# Redesigning a minibinder for a fungal NAD(P)H-hydrate epimerase

The target is NAD(P)H-hydrate epimerase from Fungi incertae sedis.

Target sequence: MSILNQRDAIKLDIDLMSDKCGFVLEQLMELAGFSVAQAISKVYPKESNSNILLCIGPGNNGGDGLVAARHLSHFGYKPKLMYPKPPKSQVFRNLLQQCSQLDIPIVEILDLEKCLKDTNVVVDALFGFGFKSPVREPFVQILDLLAKTSIPIASSNPSLILTYLISTILYAISVT

Starting binder sequence: MLDDEVFALRKYYYDKDGDIKSRYLVVVAKEDKAVVFLFDENSFEFYEIPKEDVEKAKKEFLQ

Folding the sequences together gives this model.
């Protein structure tokens, strides 16, 4: 049936951060965000896709997105951030500071439509899989523009959900 | 994660009630074949195509 569902994935993160395993949230975010950046680099070569817009939500998915932006910059891409509601937590402020040190700009929402015209790929780190309406401002405005665009929107939501969707499906189907 | 090439695309849309929703395209490519998954919160389907047809599937998803 399912090798790893969402509840088991959440439990795994808790176990990894337990005293027995000793992982901290920042380490898990680093692994997830690097995986997103690697996936983007394999599918969208920087030579024709250097202009990446990352849409960053306030939760842990957003943290993964900030890590991905930093790695994409190191890979030679030109990332920009749409980050309308940065949380106050030190973890996210540190991640944002790391992006700032690489001169990764934050796009103002008023400039988002213009920015999209110059964007090759959008990386969506706004919300997790299965988000629910209604969505609050300023995210409504962002999603309206994303719904109208034909620019590819690559999901960074979440490398963990992609992992167990893919693992469960591939294992169950037996690809020939 | 695996030896396969994997990527995911998301498309936002408004449903009949005016609520914003999203659906996903996930492609798993291995050798000369690819499995394409199309899903949202209510539906799930998949099919196999030649790997060279992946770009066509991506274009159809984005339109």
């Amino acid at each position: 049936m399912s090798i790893l569902n969402q509840r088991d994935a959440i439990k795994l993160d808790i176990d990894l951060m337990s005293d027995k395993c000793g992982f901290v949230l920042e380490q898990l975010m680093e692994l997830a965000g690097f995986s997103v950046a690697q996936a983007i680099s394999k599918v969208y070569p920087k030579e024709s896709n250097s202009n990446i817009l990352l849409c960053i939500g306030p939760g842990n998915n957003g943290g993964d997105g900030l890590v991905a932006a930093r790695h994409l910059s190191h890979f030679g891409y030109k990332p920009k951030l749409m980050y309308p509601k940065p949380p106050k937590s030190q973890v996210f402020r540190n991640l944002l500071q790391q992006c700032s040190q690489l001169d990764i700009p934050i796009v103002e929402i008023l400039d988002l439509e213009k920015c999209l015209k110059d964007t090759n790929v959008v990386v969506d780190a706004l919300f997790g899989f299965g988000f629910k309406s209604p969505v609050r401002e300023p995210f409504v405005q962002i999603l309206d523009l994303l719904a109208k665009t034909s620019i590819p929107i690559a999901s960074s939501n979440p490398s963990l959900i992609l992992t167990y969707l893919i693992s469960t499906i591939l294992y169950a189907i037996s690809v020939t | 994660m695996l030896d396969d090439e994997v990527f995911a695309l998301r498309k936002y849309y408004y449903d009949k009630d005016g609520d914003i929703k999203s659906r996903y395209l996930v492609v798993v490519a291995k050798e000369d074949k690819a499995v394409v998954f199309l899903f949202d919160e209510n539906s799930f389907e998949f099919y196999e195509i030649p790997k060279e047809d992946v770009e066509k599937a991506k274009k159809e998803f984005l339109q």

All structures and binding changes described here are computational predictions, not measurements.

## Trial 1: Y12R + F46K

Applied to the starting design, the first parent, Y12R + F46K has a negative predicted effect. Y12, on the binder's first strand, hydrogen-bonds to target D124 and lies against target F131, L143, L146 and A147. Binder F46, on the fourth strand, has no steady contact. The variant cannot be placed reliably. Arginine could pair with aspartate, but it may suit these largely nonpolar surroundings less well than tyrosine. The parent stays.

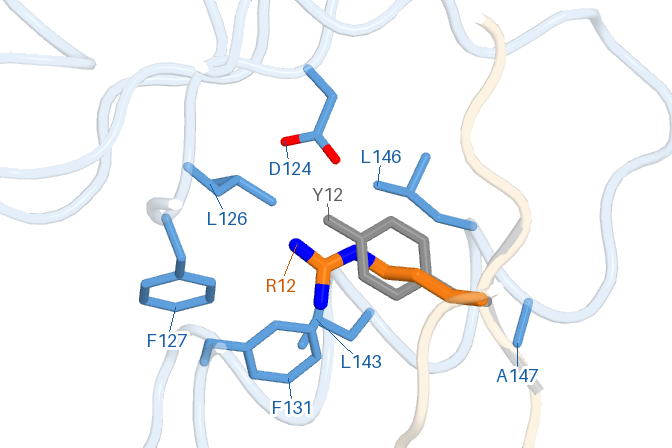
Y12R overlaid on the parent's pose near target D124, F131 and L143, with the old side chain gray, the new one orange and target residues blue. Each close-up shows one of several predicted models, with close polar atoms joined by dashes; the text goes by what most predictions agree on, which may be fewer bonds.

## Trial 2: M1S + A8E

For M1S + A8E the predicted effect is negative, and neither edit is kept. Binder M1, in a loop, only grazes target S167, while first-strand A8 forms a backbone hydrogen bond with target S155. No dependable pose emerges. Glutamate can make the same backbone bond, so any harm at position 8 probably comes from added bulk or charge.

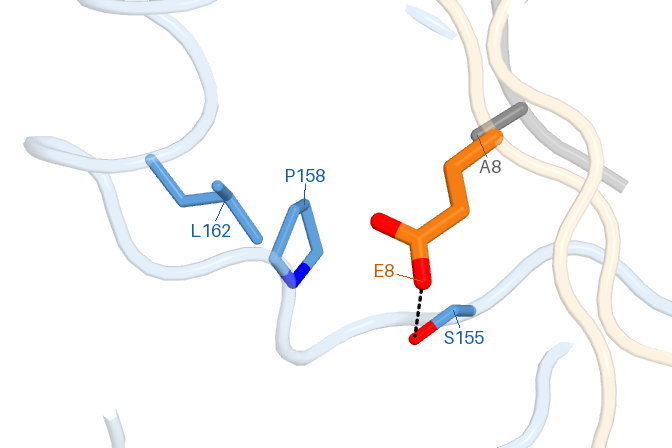
A8E beside target S155, P158 and L162.

## Trial 3: M1N + F7I

M1N + F7I has a positive predicted effect and becomes the parent. On the binder's first strand, F7 rests on target V43, whereas I7 also reaches target A39, I40 and A154. The compact, branched side chain may fit better between the target's helix and strand. Binder N1 makes no steady contact, though its contribution cannot be separated. Elsewhere, binder A8 and V35 gain packing against target P158 and L170 respectively, and binder K11 gains a hydrogen bond to the backbone of target A147.

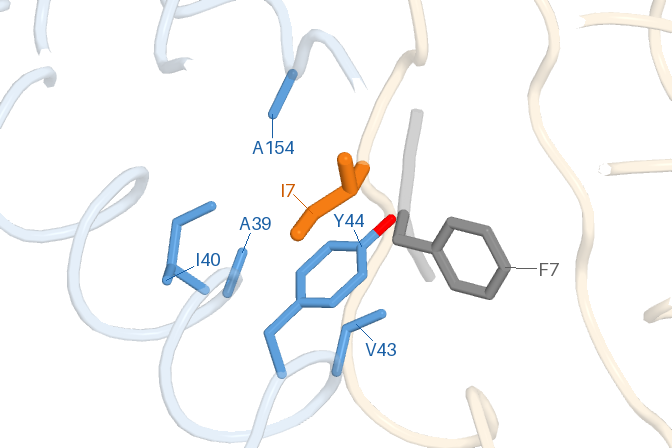
F7I among target A39, I40, V43 and A154.

## Trial 4: R10K + V28I

With R10K + V28I, the predicted effect is strongly negative, so the parent stands. First-strand R10 forms a salt bridge with target D124, hydrogen-bonds to the backbone of target F127 and G128, contacts target F131 and pairs its backbone with target I153. Second-strand V28 touches target L170. The variant has no reliable placement. Lysine retains the charge but offers fewer hydrogen bonds, and isoleucine adds bulk; either could matter in this parent.

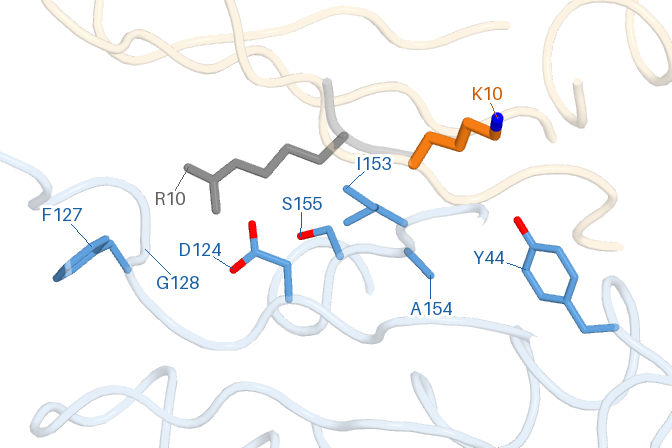
R10K with target D124, F127, G128 and I153.

## Trial 5: R10K + L62F

R10K + L62F gives a strongly negative predicted effect and is dropped. The lysine edit now accompanies a larger side chain on the binder's helix, where L62 meets target P152. Again the binding geometry is uncertain. The shared edit suggests that this parent relies on the contacts of R10, but neither trial tests lysine alone.

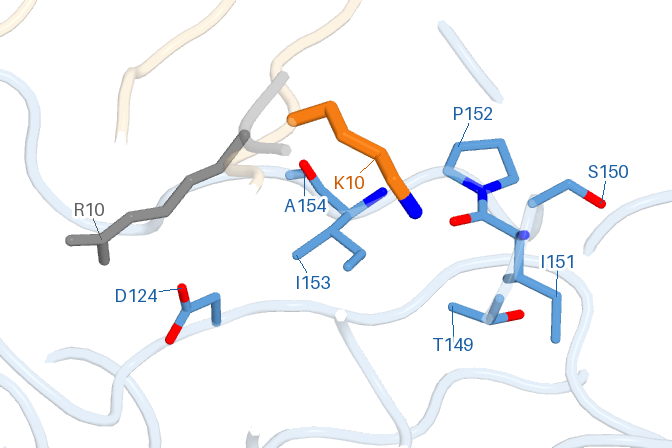
R10K overlaid on the parent's pose near target D124, P152 and I153.

## Trial 6: R10G + D40F

The predicted effect of R10G + D40F is strongly negative. Glycine removes the binder side chain that reaches target D124, and its flexibility generally destabilizes strands. Binder D40, on the third strand, only brushes target I3 and F129. Without a trustworthy pose, losing the salt bridge is a plausible explanation rather than a demonstrated one. Both edits are discarded.

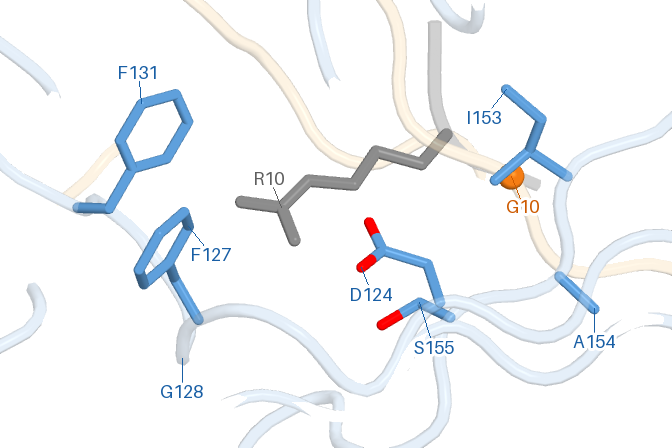
R10G overlaid on the parent's pose beside target D124, F127 and F131.

## Trial 7: S22A + F44L

S22A + F44L is rejected, its predicted effect being strongly negative. Second-strand S22 has only glancing contact with target F131, but fourth-strand F44 covers a hydrophobic patch made of target M1, I3, L162, L165, I166 and I169. The variant finds no convincing position. Leucine is also hydrophobic, yet may be too small to replace the broad ring.

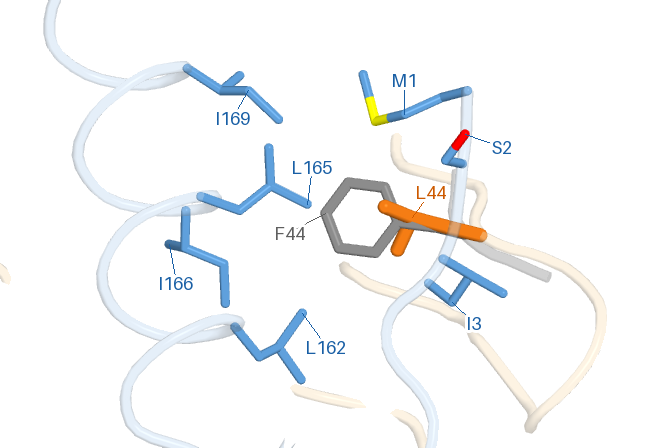
F44L overlaid on the parent's pose among target I3, L162, L165 and I169.

## Trial 8: D4E + Y12W

D4E + Y12W produces a negative predicted effect, leaving the parent unchanged. Binder W12 keeps the tyrosine's packing partners and its hydrogen bond to target D124. Loop residue E4 loses the faint contact that D4 has with target K42, which instead forms a salt bridge with binder E5. Meanwhile, binder R10 and D19 lose packing against target F131 and S133 respectively. The larger ring may disturb its neighbors even while preserving its own contacts.

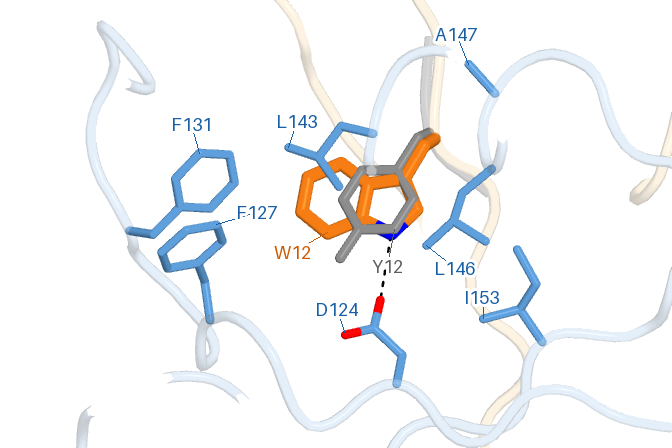
Y12W with target D124, F131, L143 and L146.

## Trial 9: K11E + E48Q

For K11E + E48Q, the predicted effect is strongly negative. First-strand K11 hydrogen-bonds to the backbone of target A147 and T149, while fourth-strand E48 scarcely reaches target I173. No reliable complex is predicted. Lysine's side chain can donate hydrogen bonds to backbone carbonyls and a charged glutamate's cannot, making the charge reversal the likelier cause. Neither edit carries forward.

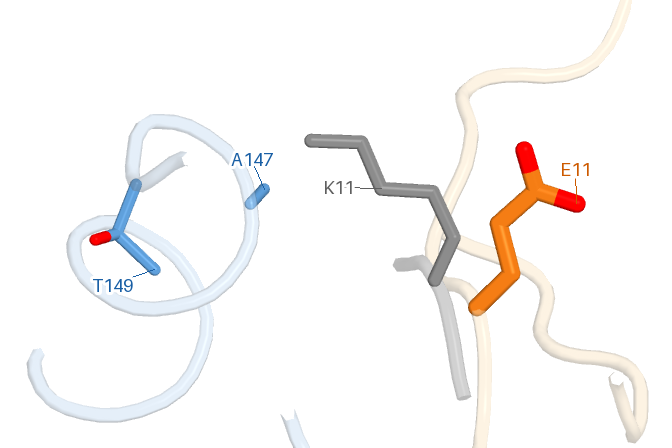
K11E overlaid on the parent's pose next to target A147 and T149.

## Trial 10: E5F + L38E

E5F + L38E yields a positive predicted effect, and both edits enter the parent. First-strand E5 lies against target A39; F5 instead contacts K42 and V43 on the same target helix. An aromatic ring plausibly suits valine and the hydrocarbon stem of lysine. Binder position 38, on the third strand, has no steady target contact before or after, but could act indirectly.

Binder D4 gains a backbone hydrogen bond to target K42, and binder L9 and Y14 gain packing against target A154 and A147 respectively. In exchange, binder I7 loses target I40 and A154, and binder R10 loses its bond to the backbone of target F127.

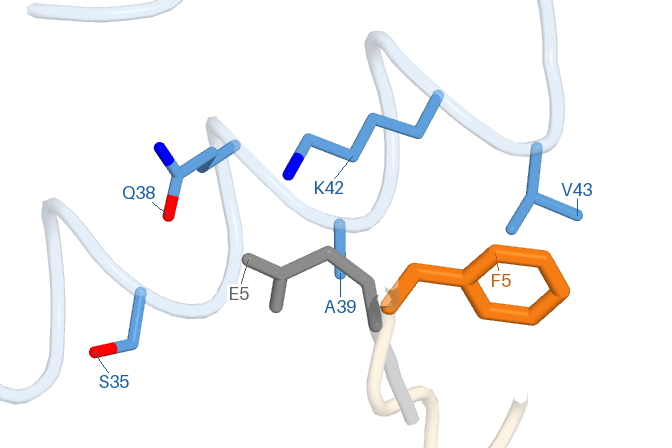
E5F beside target A39, K42 and V43.

## Trial 11: Y12L + E41S

The pair Y12L + E41S has a strongly negative predicted effect and is set aside. Leucine lacks both the ring of binder Y12 and the hydroxyl that can bond to target D124. Binder E41, in a loop, only skims target I3. The variant's placement is unresolved, but the results with arginine, tryptophan and leucine suggest that this site prefers tyrosine's particular shape and polar tip.

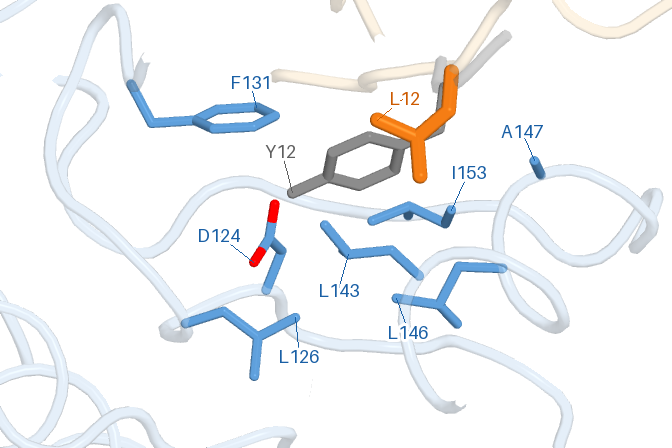
Y12L overlaid on the parent's pose among target D124, L143, L146 and A147.

## Trial 12: R10F + F44W

With R10F + F44W the predicted effect is strongly negative, and the parent is retained. Phenylalanine at binder position 10 cannot form the salt bridge with target D124. Tryptophan may crowd the patch where binder F44 now meets target I3, L165 and I169. The model gives no dependable arrangement, so the two possible costs remain unresolved.

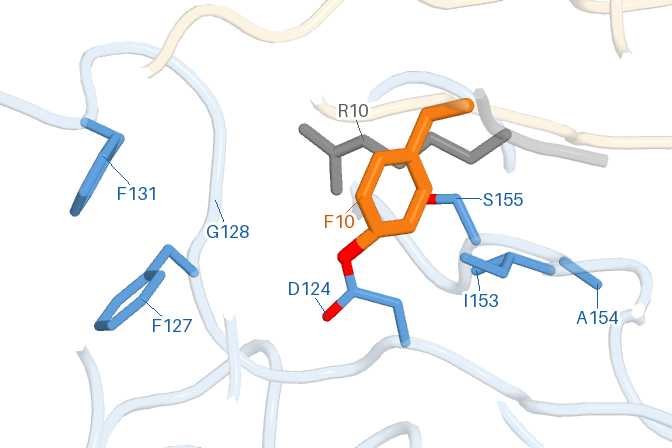
R10F near target D124, F131 and I153.

## Trial 13: A8K + L62H

A strongly negative predicted effect follows from this pair of edits, A8K + L62H, and neither is kept. Binder K8 preserves the backbone bond with target S155 and the contact with target P158, and binder H62 still meets target P152. However, the pose shifts. Binder F5, I7 and L9 lose packing against target K42, Y44 and A154 respectively, while binder R10 regains bonds to the backbone of target F127 and G128, and binder D19 meets target S133. The packing lost along the first strand may outweigh those gains.

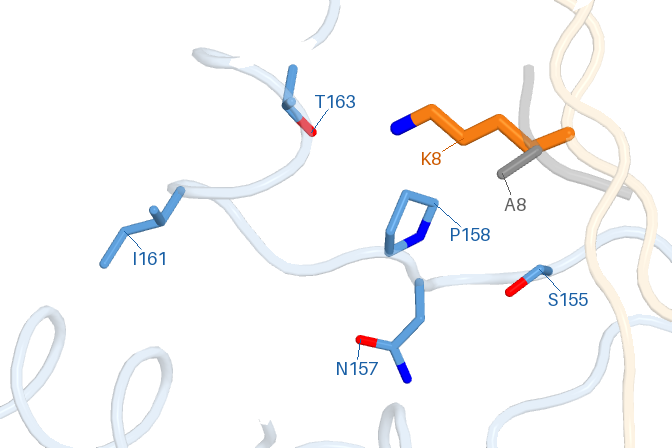
A8K with target S155, N157 and P158.

## Trial 14: V6T + R10K

V6T + R10K has a positive predicted effect and supplies the new parent. First-strand T6, similar in shape to valine, keeps the contact with target L162. Binder K10 retains the salt bridge to target D124 and the backbone pairing with target I153, and packs against both. Binder positions 10, 12 and 20 all lose packing against target F131.

The contrast with trials 4 and 5 may reflect the partner edit or the different parent. Here R10 already lacks its bonds to target F127 and G128, so replacing it may cost less.

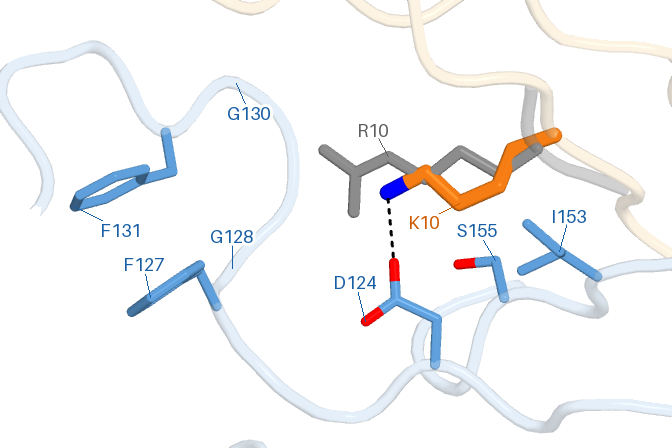
R10K among target D124, F131, I153 and S155.

## Trial 15: F37E + L62F

For F37E + L62F the predicted effect is positive, and both edits carry forward. Third-strand F37 lies against target L165 and I169, whereas E37 only grazes target M1. On the binder's helix, F62 keeps target P152 and adds target I153. The pose shifts, and binder Y24 loses target F129 and I161.

The new ring may help, but the contacts do not explain why so much lost packing is tolerated. L62F also appears in the rejected trial 5, so its value cannot be judged apart from its context.

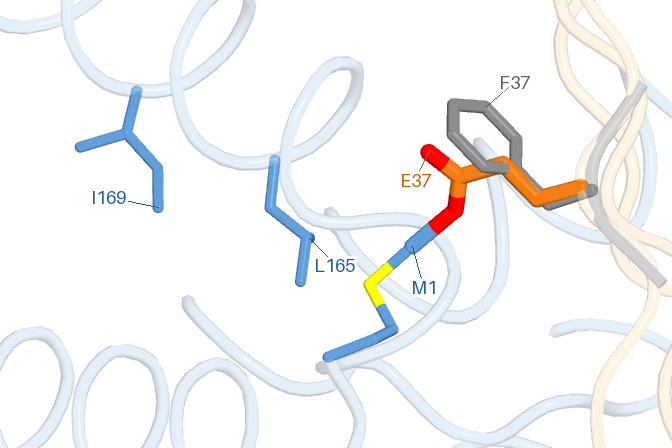
F37E near target M1, L165 and I169.

## Trial 16: L9M + S22N

L9M + S22N gives a negative predicted effect, so the parent remains. First-strand L9 contacts target A154, and M9 extends this to target Y44, P152 and I153. Binder K10 also gains packing against target I153, while binder position 22 has no steady contact in either form. These contacts do not explain the result: touching more residues need not improve predicted binding.

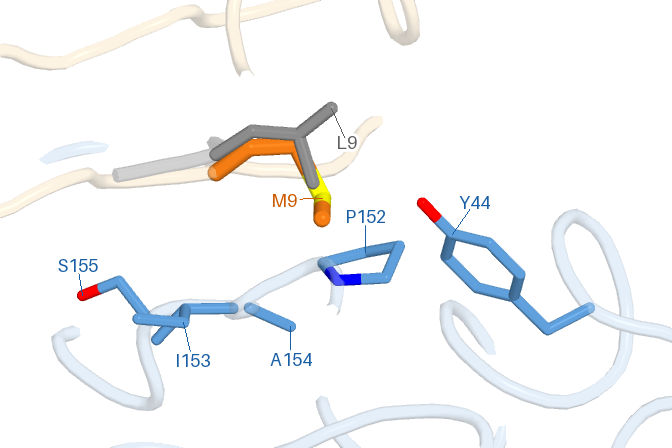
L9M among target Y44, P152, I153 and A154.

## The final design

The best design is the one from trial 15, carrying M1N + E5F + V6T + F7I + R10K + F37E + L38E + L62F. Relative to the start, the predicted effect is strongly positive, and the interface is modelled with confidence.

Final binder sequence: NLDDFTIALKKYYYDKDGDIKSRYLVVVAKEDKAVVEEFDENSFEFYEIPKEDVEKAKKEFFQ

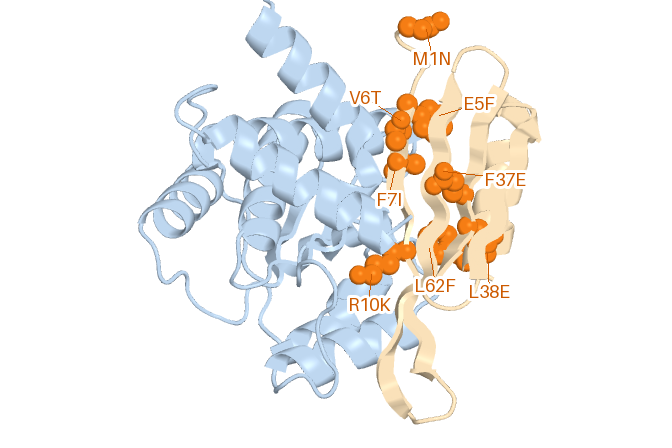
The whole final complex, with the target pale blue, the binder pale orange and side chains that differ from the start as orange spheres.

## What this target wants from a binder

The predictions favor a binder strand that pairs with the target's strand, through backbone bonds from binder A8 to target S155 and from binder K10 to target I153. Because every trial combines edits, the preferences at single positions are inferences.

Around target D124, they favor a positive side chain at binder position 10, arginine or lysine depending on context, and tyrosine at 12, which also lies against target L143, L146 and A147. Binder Y14 and I20 extend this contact along the target helix, with Y14 hydrogen-bonding to target D144.

Hydrophobic side chains suit the neighboring surface: binder F5 against target K42 and V43, binder I7 against target A39, V43 and Y44, binder L9 against target A154, and binder F62 against target P152 and I153. Binder T6 adds packing and a backbone hydrogen bond to target Y164.

The predictions disfavor variants that remove the charge at binder position 10, reverse it at 11, replace Y12 or F44, or put a long, charged residue in place of the small A8.